# A nanobody against the enamine deaminase RidA

Our target was RidA from Burkholderiales, an enzyme that clears reactive enamine intermediates. The starting site was a helix and its adjoining loop, where a glycine, prolines and a leucine lay among glutamates.

Target sequence: MRDAIIPIGMEHFHTHYHFAPAVRAGGLLFLSGQLGIGSDLTLADGIAAQIDLALHNLGQVLEAAGRSYADVVEINSFHVGPLGEHMPLFVEALARFFTAPYPAWTSVEVAGLALPGAQVEIKATALA

Starting nanobody: EVQLVESGGGVVQPGGSLRLSCVASRIDFSARSMAWYRQTPGNQRDWLATISRGSITFYADSVKGRFTVSRDNAKNTVYLQMNSLRPEDTALYYCRDLNEDYWGQGTLVTVSS

Folding the sequences together gives this model.
Amino acid sequence: MRDAIIPIGMEHFHTHYHFAPAVRAGGLLFLSGQLGIGSDLTLADGIAAQIDLALHNLGQVLEAAGRSYADVVEINSFHVGPLGEHMPLFVEALARFFTAPYPAWTSVEVAGLALPGAQVEIKATALA
Amino acid sequence: EVQLVESGGGVVQPGGSLRLSCVASRIDFSARSMAWYRQTPGNQRDWLATISRGSITFYADSVKGRFTVSRDNAKNTVYLQMNSLRPEDTALYYCRDLNEDYWGQGTLVTVSS
Repeated sequence: MRDAIIPIGMEHFHTHYHFAPAVRAGGLLFLSGQLGIGSDLTLADGIAAQIDLALHNLGQVLEAAGRSYADVVEINSFHVGPLGEHMPLFVEALARFFTAPYPAWTSVEVAGLALPGAQVEIKATALA
Repeated sequence: EVQLVESGGGVVQPGGSLRLSCVASRIDFSARSMAWYRQTPGNQRDWLATISRGSITFYADSVKGRFTVSRDNAKNTVYLQMNSLRPEDTALYYCRDLNEDYWGQGTLVTVSS
């Protein structure tokens, strides 16, 4: 059995774009990738702000599933632009949002993301 | 107001060296990750090097092995040591506070015989 997790304010992803913000299955929580967008779908201005907002949005989905950042076991981060522009900021953000033991992490540079102007996307897997 | 002021640019022959400085004021400099960029006319600024608040360094492939970024927190200063300079290194060089997205005014480096 699987359950879709749809936080208040994120219904349009499920109804219009046909994906769930998260899916609970097999003892795990699979979170869709998060961008640094606000509730009005406007991108935060700059790399640091997009990282922070993407992690806050991830937290919203976790809370809707009854979980927290401490339940995250893996993250994948996708960055537009040189990783040297992102890594110090991203590492600092991880320390603000997570505590030890930290999740497994893979980071890659990509040519682009689904929303023009998006500079970071963060996908996570957590304990259900 | 926050100011980032670059200096140390000038004219140098190919194979030469320069050391750029960027002095920060009115920021908590020790808490910032700082980066160097360069720009040629008609092009976007190119990222060159980053030094984190913890002094971890990152370099673009085009300058790796020739350029070294360093910092002196007591002087609120980030440096770019540029060695083995080439004519294609001619550009306006900028420093940037990555955390708050502040930029300096730039310092000109010209590499020509």

All structures and outcomes here reflect how a prediction model saw the interface, and none came from an experiment. Numbering runs sequentially along each chain, without an antibody scheme.

Initially, the nanobody's framework residues Y37 and W47 and its CDR3 residue R96 surrounded target E85. CDR2 covered target G84 and P88 and reached E92. Each mutant was built on, and compared with, the best design so far.

## 1. N99Y

Our first replacement, N99Y in CDR3, was predicted to diminish binding. The asparagine had rested against target L89 and hydrogen-bonded to E92. With tyrosine, the nanobody could not be placed reliably, perhaps because the ring did not fit this arrangement.

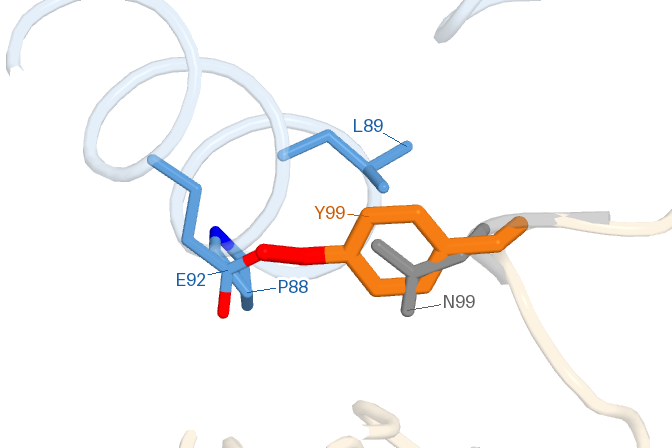
N99Y near target P88, L89 and E92, with the old side chain gray, the new one orange and target residues blue. These views use one predicted model apiece and draw its polar contacts as dashes; the text counts only contacts that most of the models share.

## 2. L98T

With L98T, also in CDR3, computed binding went down sharply. Leucine had only grazed target G84, E85 and L89, yet threonine left the docking uncertain. Such light contacts hardly explained the drop.

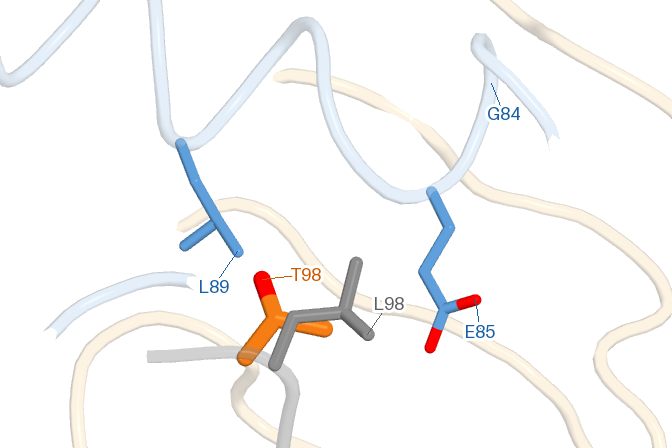
L98T beside target G84, E85 and L89.

## 3. S52V

S52V in CDR2 was predicted to diminish binding greatly. Serine had sat against target P88, and the mutant found no dependable position. Valine might seem a natural partner for proline, but it added bulk and removed a hydroxyl.

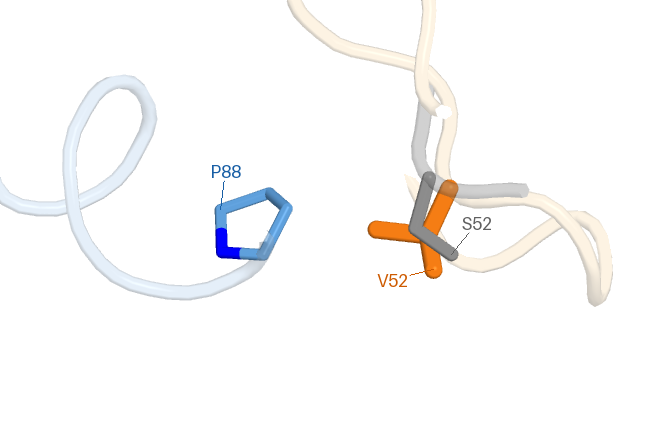
S52V beside target P88.

## 4. G54K and F58W

Together, the CDR2 replacements G54K and F58W were predicted to boost binding, and we kept both. Neither glycine nor lysine at 54 touched the target consistently. Tryptophan covered target G84, M87 and P88, as phenylalanine had. Elsewhere, binder R53 gained a salt bridge to target E92, while binder S52 left P88. The bridge may have helped, but neither replacement could take sole credit.

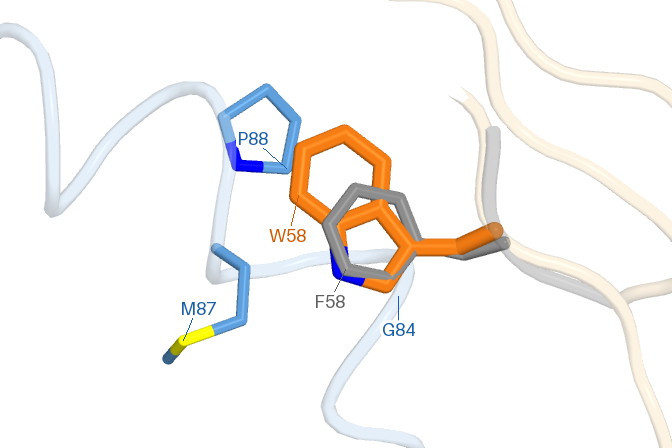
F58W beside target G84, M87 and P88.

## 5. L98R

Computed binding went far down with L98R. Leucine had by now settled against target E85, and arginine gave no trustworthy complex. Even beside a glutamate, a positive charge apparently could not substitute for leucine's shape.

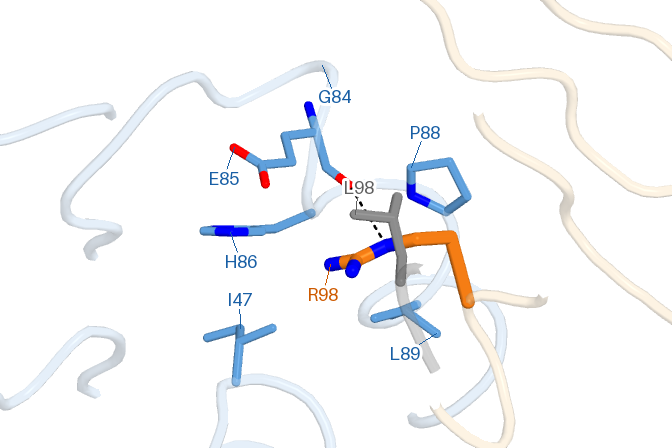
L98R with target I47, E85, P88 and L89.

## 6. T50I and R53M

Pairing T50I with R53M in CDR2 was predicted to diminish binding severely. Threonine had hydrogen-bonded to the backbone of target G84 and touched P88, while arginine had formed the salt bridge to E92. Neither hydrophobic newcomer could supply those bonds, and the docking became unclear. Either change could have been responsible.

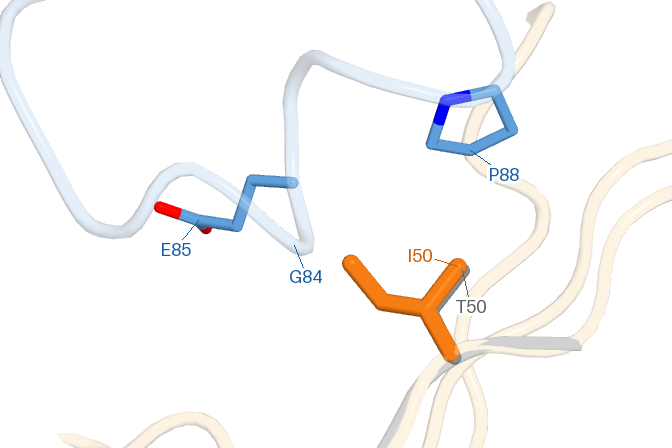
T50I near target G84, E85 and P88, with the mutant laid onto the earlier pose.

## 7. R96G and L98V

R96G with L98V in CDR3 sent computed binding down steeply. Both original side chains had met target E85, arginine through a salt bridge and leucine through packing. The mutant had no credible placement, plausibly because it removed the charge partner and shortened the hydrophobic one at once.

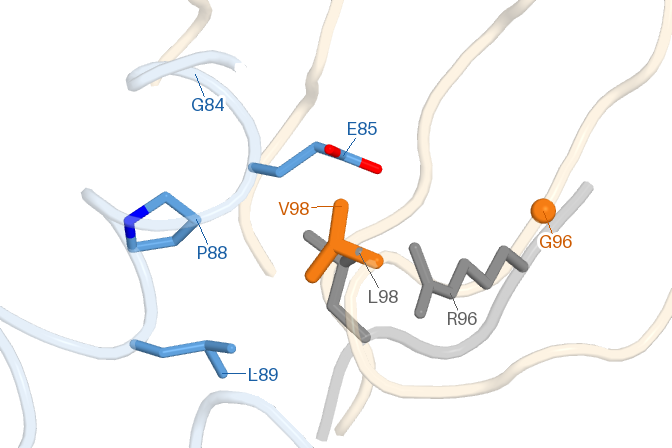
R96G and L98V near target G84, E85, P88 and L89.

## 8. T50V

For T50V, computed binding went down. Valine resembles threonine without its hydroxyl, so it still touched target P88 but lost the hydrogen bond to the G84 backbone. The nanobody shifted, and although binder S52 gained a hydrogen bond to target E92, binder R53 moved near the like-charged target R96. The hydroxyl seemed to help hold CDR2 in place.

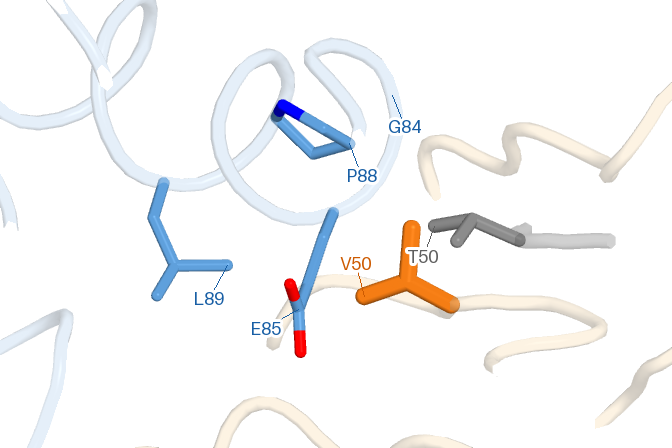
T50V near target G84, E85, P88 and L89.

## 9. W58G and N99Y

Combining W58G in CDR2 with N99Y in CDR3 was predicted to boost binding, and both went forward. Glycine gave up most of tryptophan's contact with target G84, M87 and P88, and the nanobody repositioned. Residue 99 left target L89 to lie against A48 and A49, its backbone hydrogen-bonding to that of G46. Binder T50 switched its hydrogen bond to the backbone of target E85.

Why had this same tyrosine fared differently in mutant 1? Perhaps removing the ring at 58 let the nanobody reach a new patch, although K54 was also present this time.

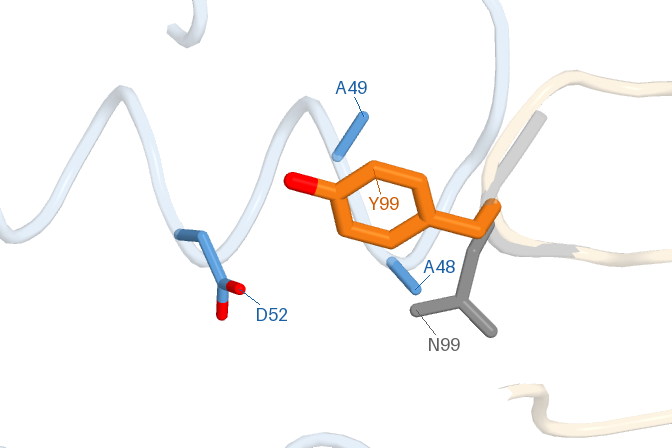
N99Y near target A48, A49 and D52, with the old binder laid onto the new pose.

## 10. D28I

D28I in CDR1 left computed binding essentially unchanged. Neither side chain made lasting contact with the target, so we retained aspartate.

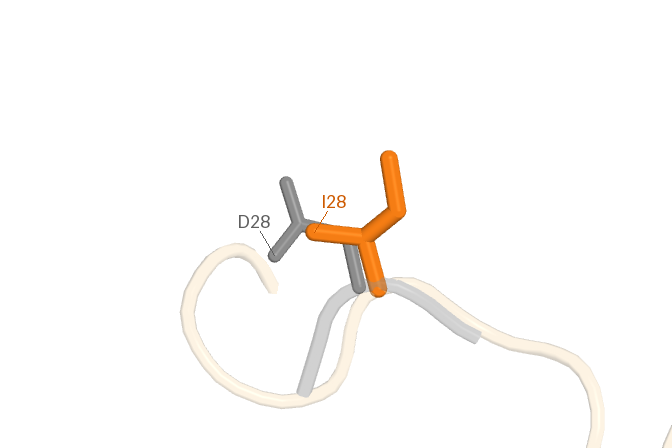
D28I, with no target residue close enough to draw.

## 11. S33G

Computed binding went up with S33G in CDR1, which we carried forward. Serine had pressed against target L89, whereas glycine only brushed it. Removing a polar group beside a hydrophobic one, or simply making room, may have helped.

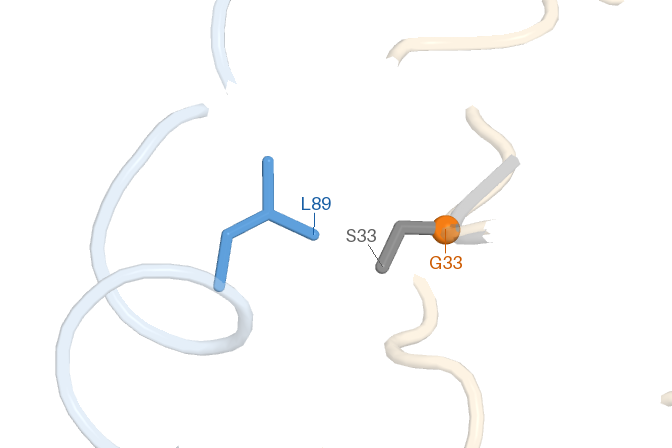
S33G beside target L89.

## 12. S55D

S55D in CDR2 was predicted to boost binding and joined the best design so far. Serine had skimmed target E92, while aspartate made no persistent contact. Hydrogen bonds to E92 from binder S52 and the K54 backbone also disappeared, so the contacts did not explain the gain.

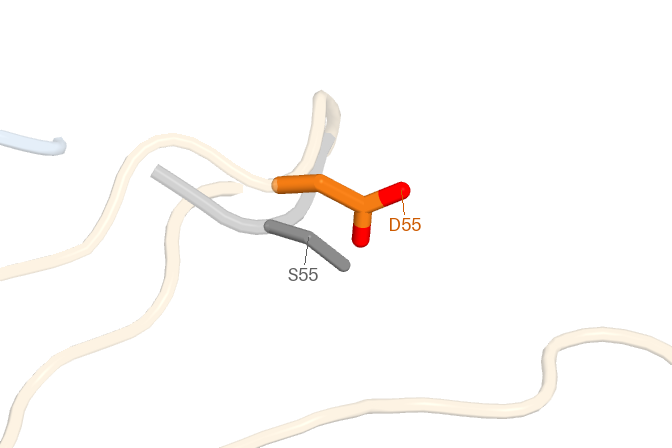
S55D, with no target residue close enough to draw.

## 13. I56R

I56R in CDR2 was predicted to diminish binding substantially. Isoleucine had nestled against target P88, V91 and E92, and with arginine no convincing arrangement emerged. The proline and valine probably called for a compact hydrophobic partner, despite the nearby negative charge.

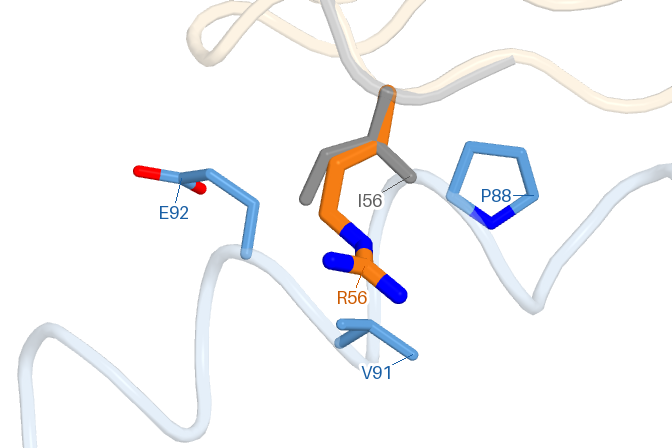
I56R near target P88, V91 and E92, with the mutant laid onto the earlier pose.

## 14. L98I

With L98I, computed binding went down markedly. Leucine had touched target L89 while its backbone hydrogen-bonded to those of I47 and A48. Isoleucine kept the L89 contact but lost those bonds, and binder Y99 lost its hold on target G46 and A49. Branching nearer the backbone may have disturbed the loop. Since every substitute at 98 had lowered predicted binding, leucine's particular shape appeared important.

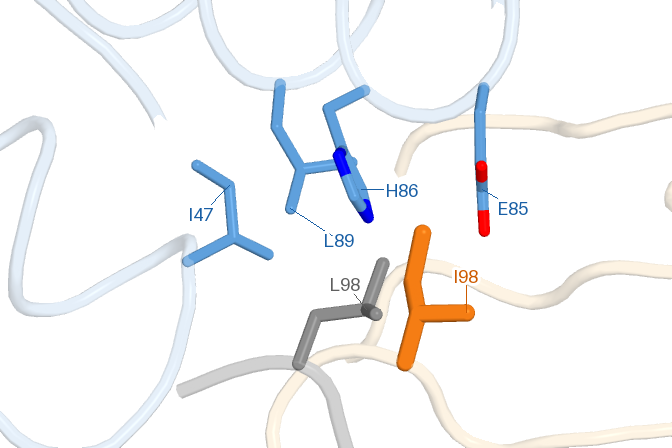
L98I with target I47, E85, H86 and L89.

## 15. S52L

S52L brought computed binding a long way down. Serine had fitted against target P88 and E92, and leucine left the nanobody's position unresolved. As with valine, a larger hydrophobic side chain seemed unsuited to this spot.

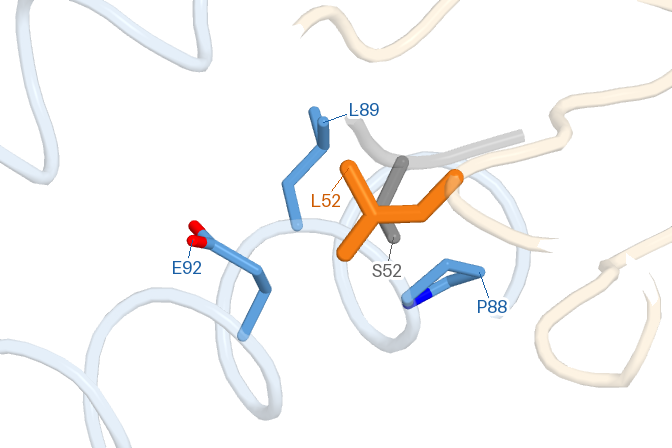
S52L near target P88, L89 and E92.

## 16. Y99N and E100S

Y99N with E100S in CDR3 was predicted to diminish binding strongly. Asparagine kept tyrosine's contact with target A48 but lost A49 and the backbone bond to G46. Serine at 100 grazed target D45 and G46, just as glutamate had. The contacts pointed toward position 99, though the pair could not be separated.

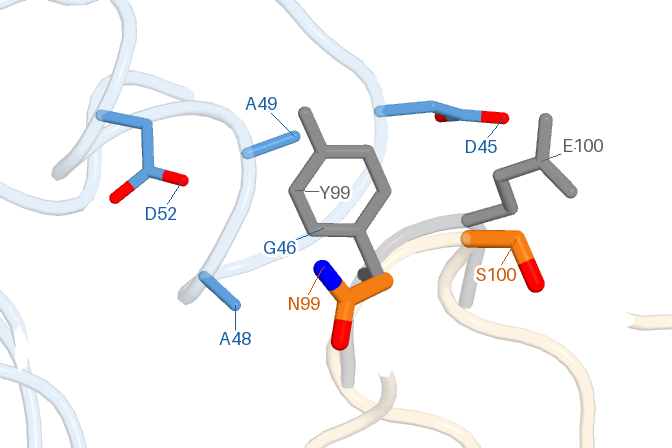
Y99N and E100S near target D45, G46, A48, A49 and D52.

## 17. Y99L

Computed binding went down heavily with Y99L. Leucine preserved both the backbone bond to target G46 and the packing on A48 and A49. Farther away, binder T50 and R53 lost packing on target L89 and E92, respectively, although hydrogen bonds to E92 returned. Local contacts did not explain the fall; perhaps tyrosine's flat ring seated the whole nanobody better.

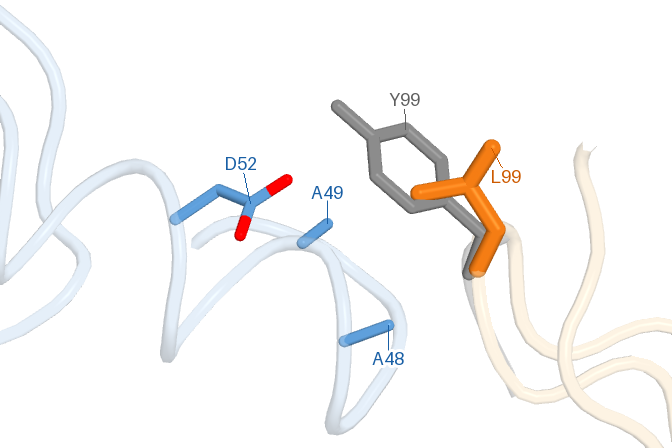
Y99L near target A48, A49 and D52.

## What this target wants

The best design overall was mutant 12, carrying S33G, G54K, S55D, F58G and N99Y. Its interface was modelled with confidence, and its predicted binding was far above the starting design's.

Final nanobody: EVQLVESGGGVVQPGGSLRLSCVASRIDFSARGMAWYRQTPGNQRDWLATISRKDITGYADSVKGRFTVSRDNAKNTVYLQMNSLRPEDTALYYCRDLYEDYWGQGTLVTVSS

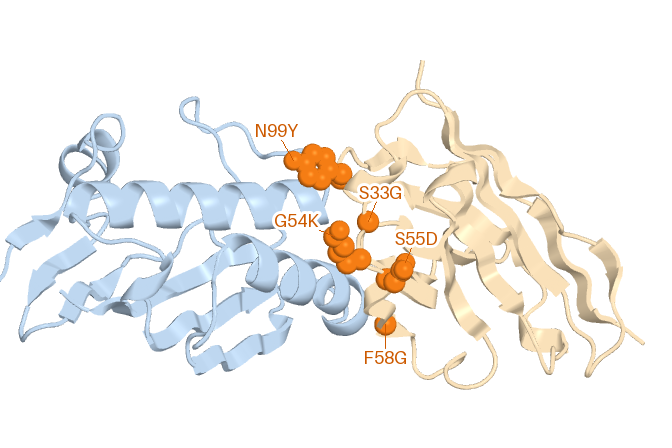
The final complex, with the target pale blue, the binder pale orange and side chains that differ from the start as orange spheres.

The predictions favored a nanobody that gripped the helix from G84 to E92 and reached across to G46 through A49. Around target E85, they retained aromatic Y37 and W47, both untested, and positively charged R96. Along the helix, they favored threonine's hydroxyl at binder position 50, a small serine at 52 and hydrophobic isoleucine at 56. Binder R53 paired with target E92, though its contribution was never isolated.

In CDR3, the predictions favored leucine at 98 and, in the shifted pose, tyrosine at 99, both making backbone bonds to the target. They also preferred glycine at 33, aspartate at 55 and, alongside Y99, glycine at 58. They argued against hydrophobic replacements at 50 or 52, exchanging L98 or Y99 even for leucine-like side chains, and putting arginine at 56 or 98 merely because a glutamate lay nearby.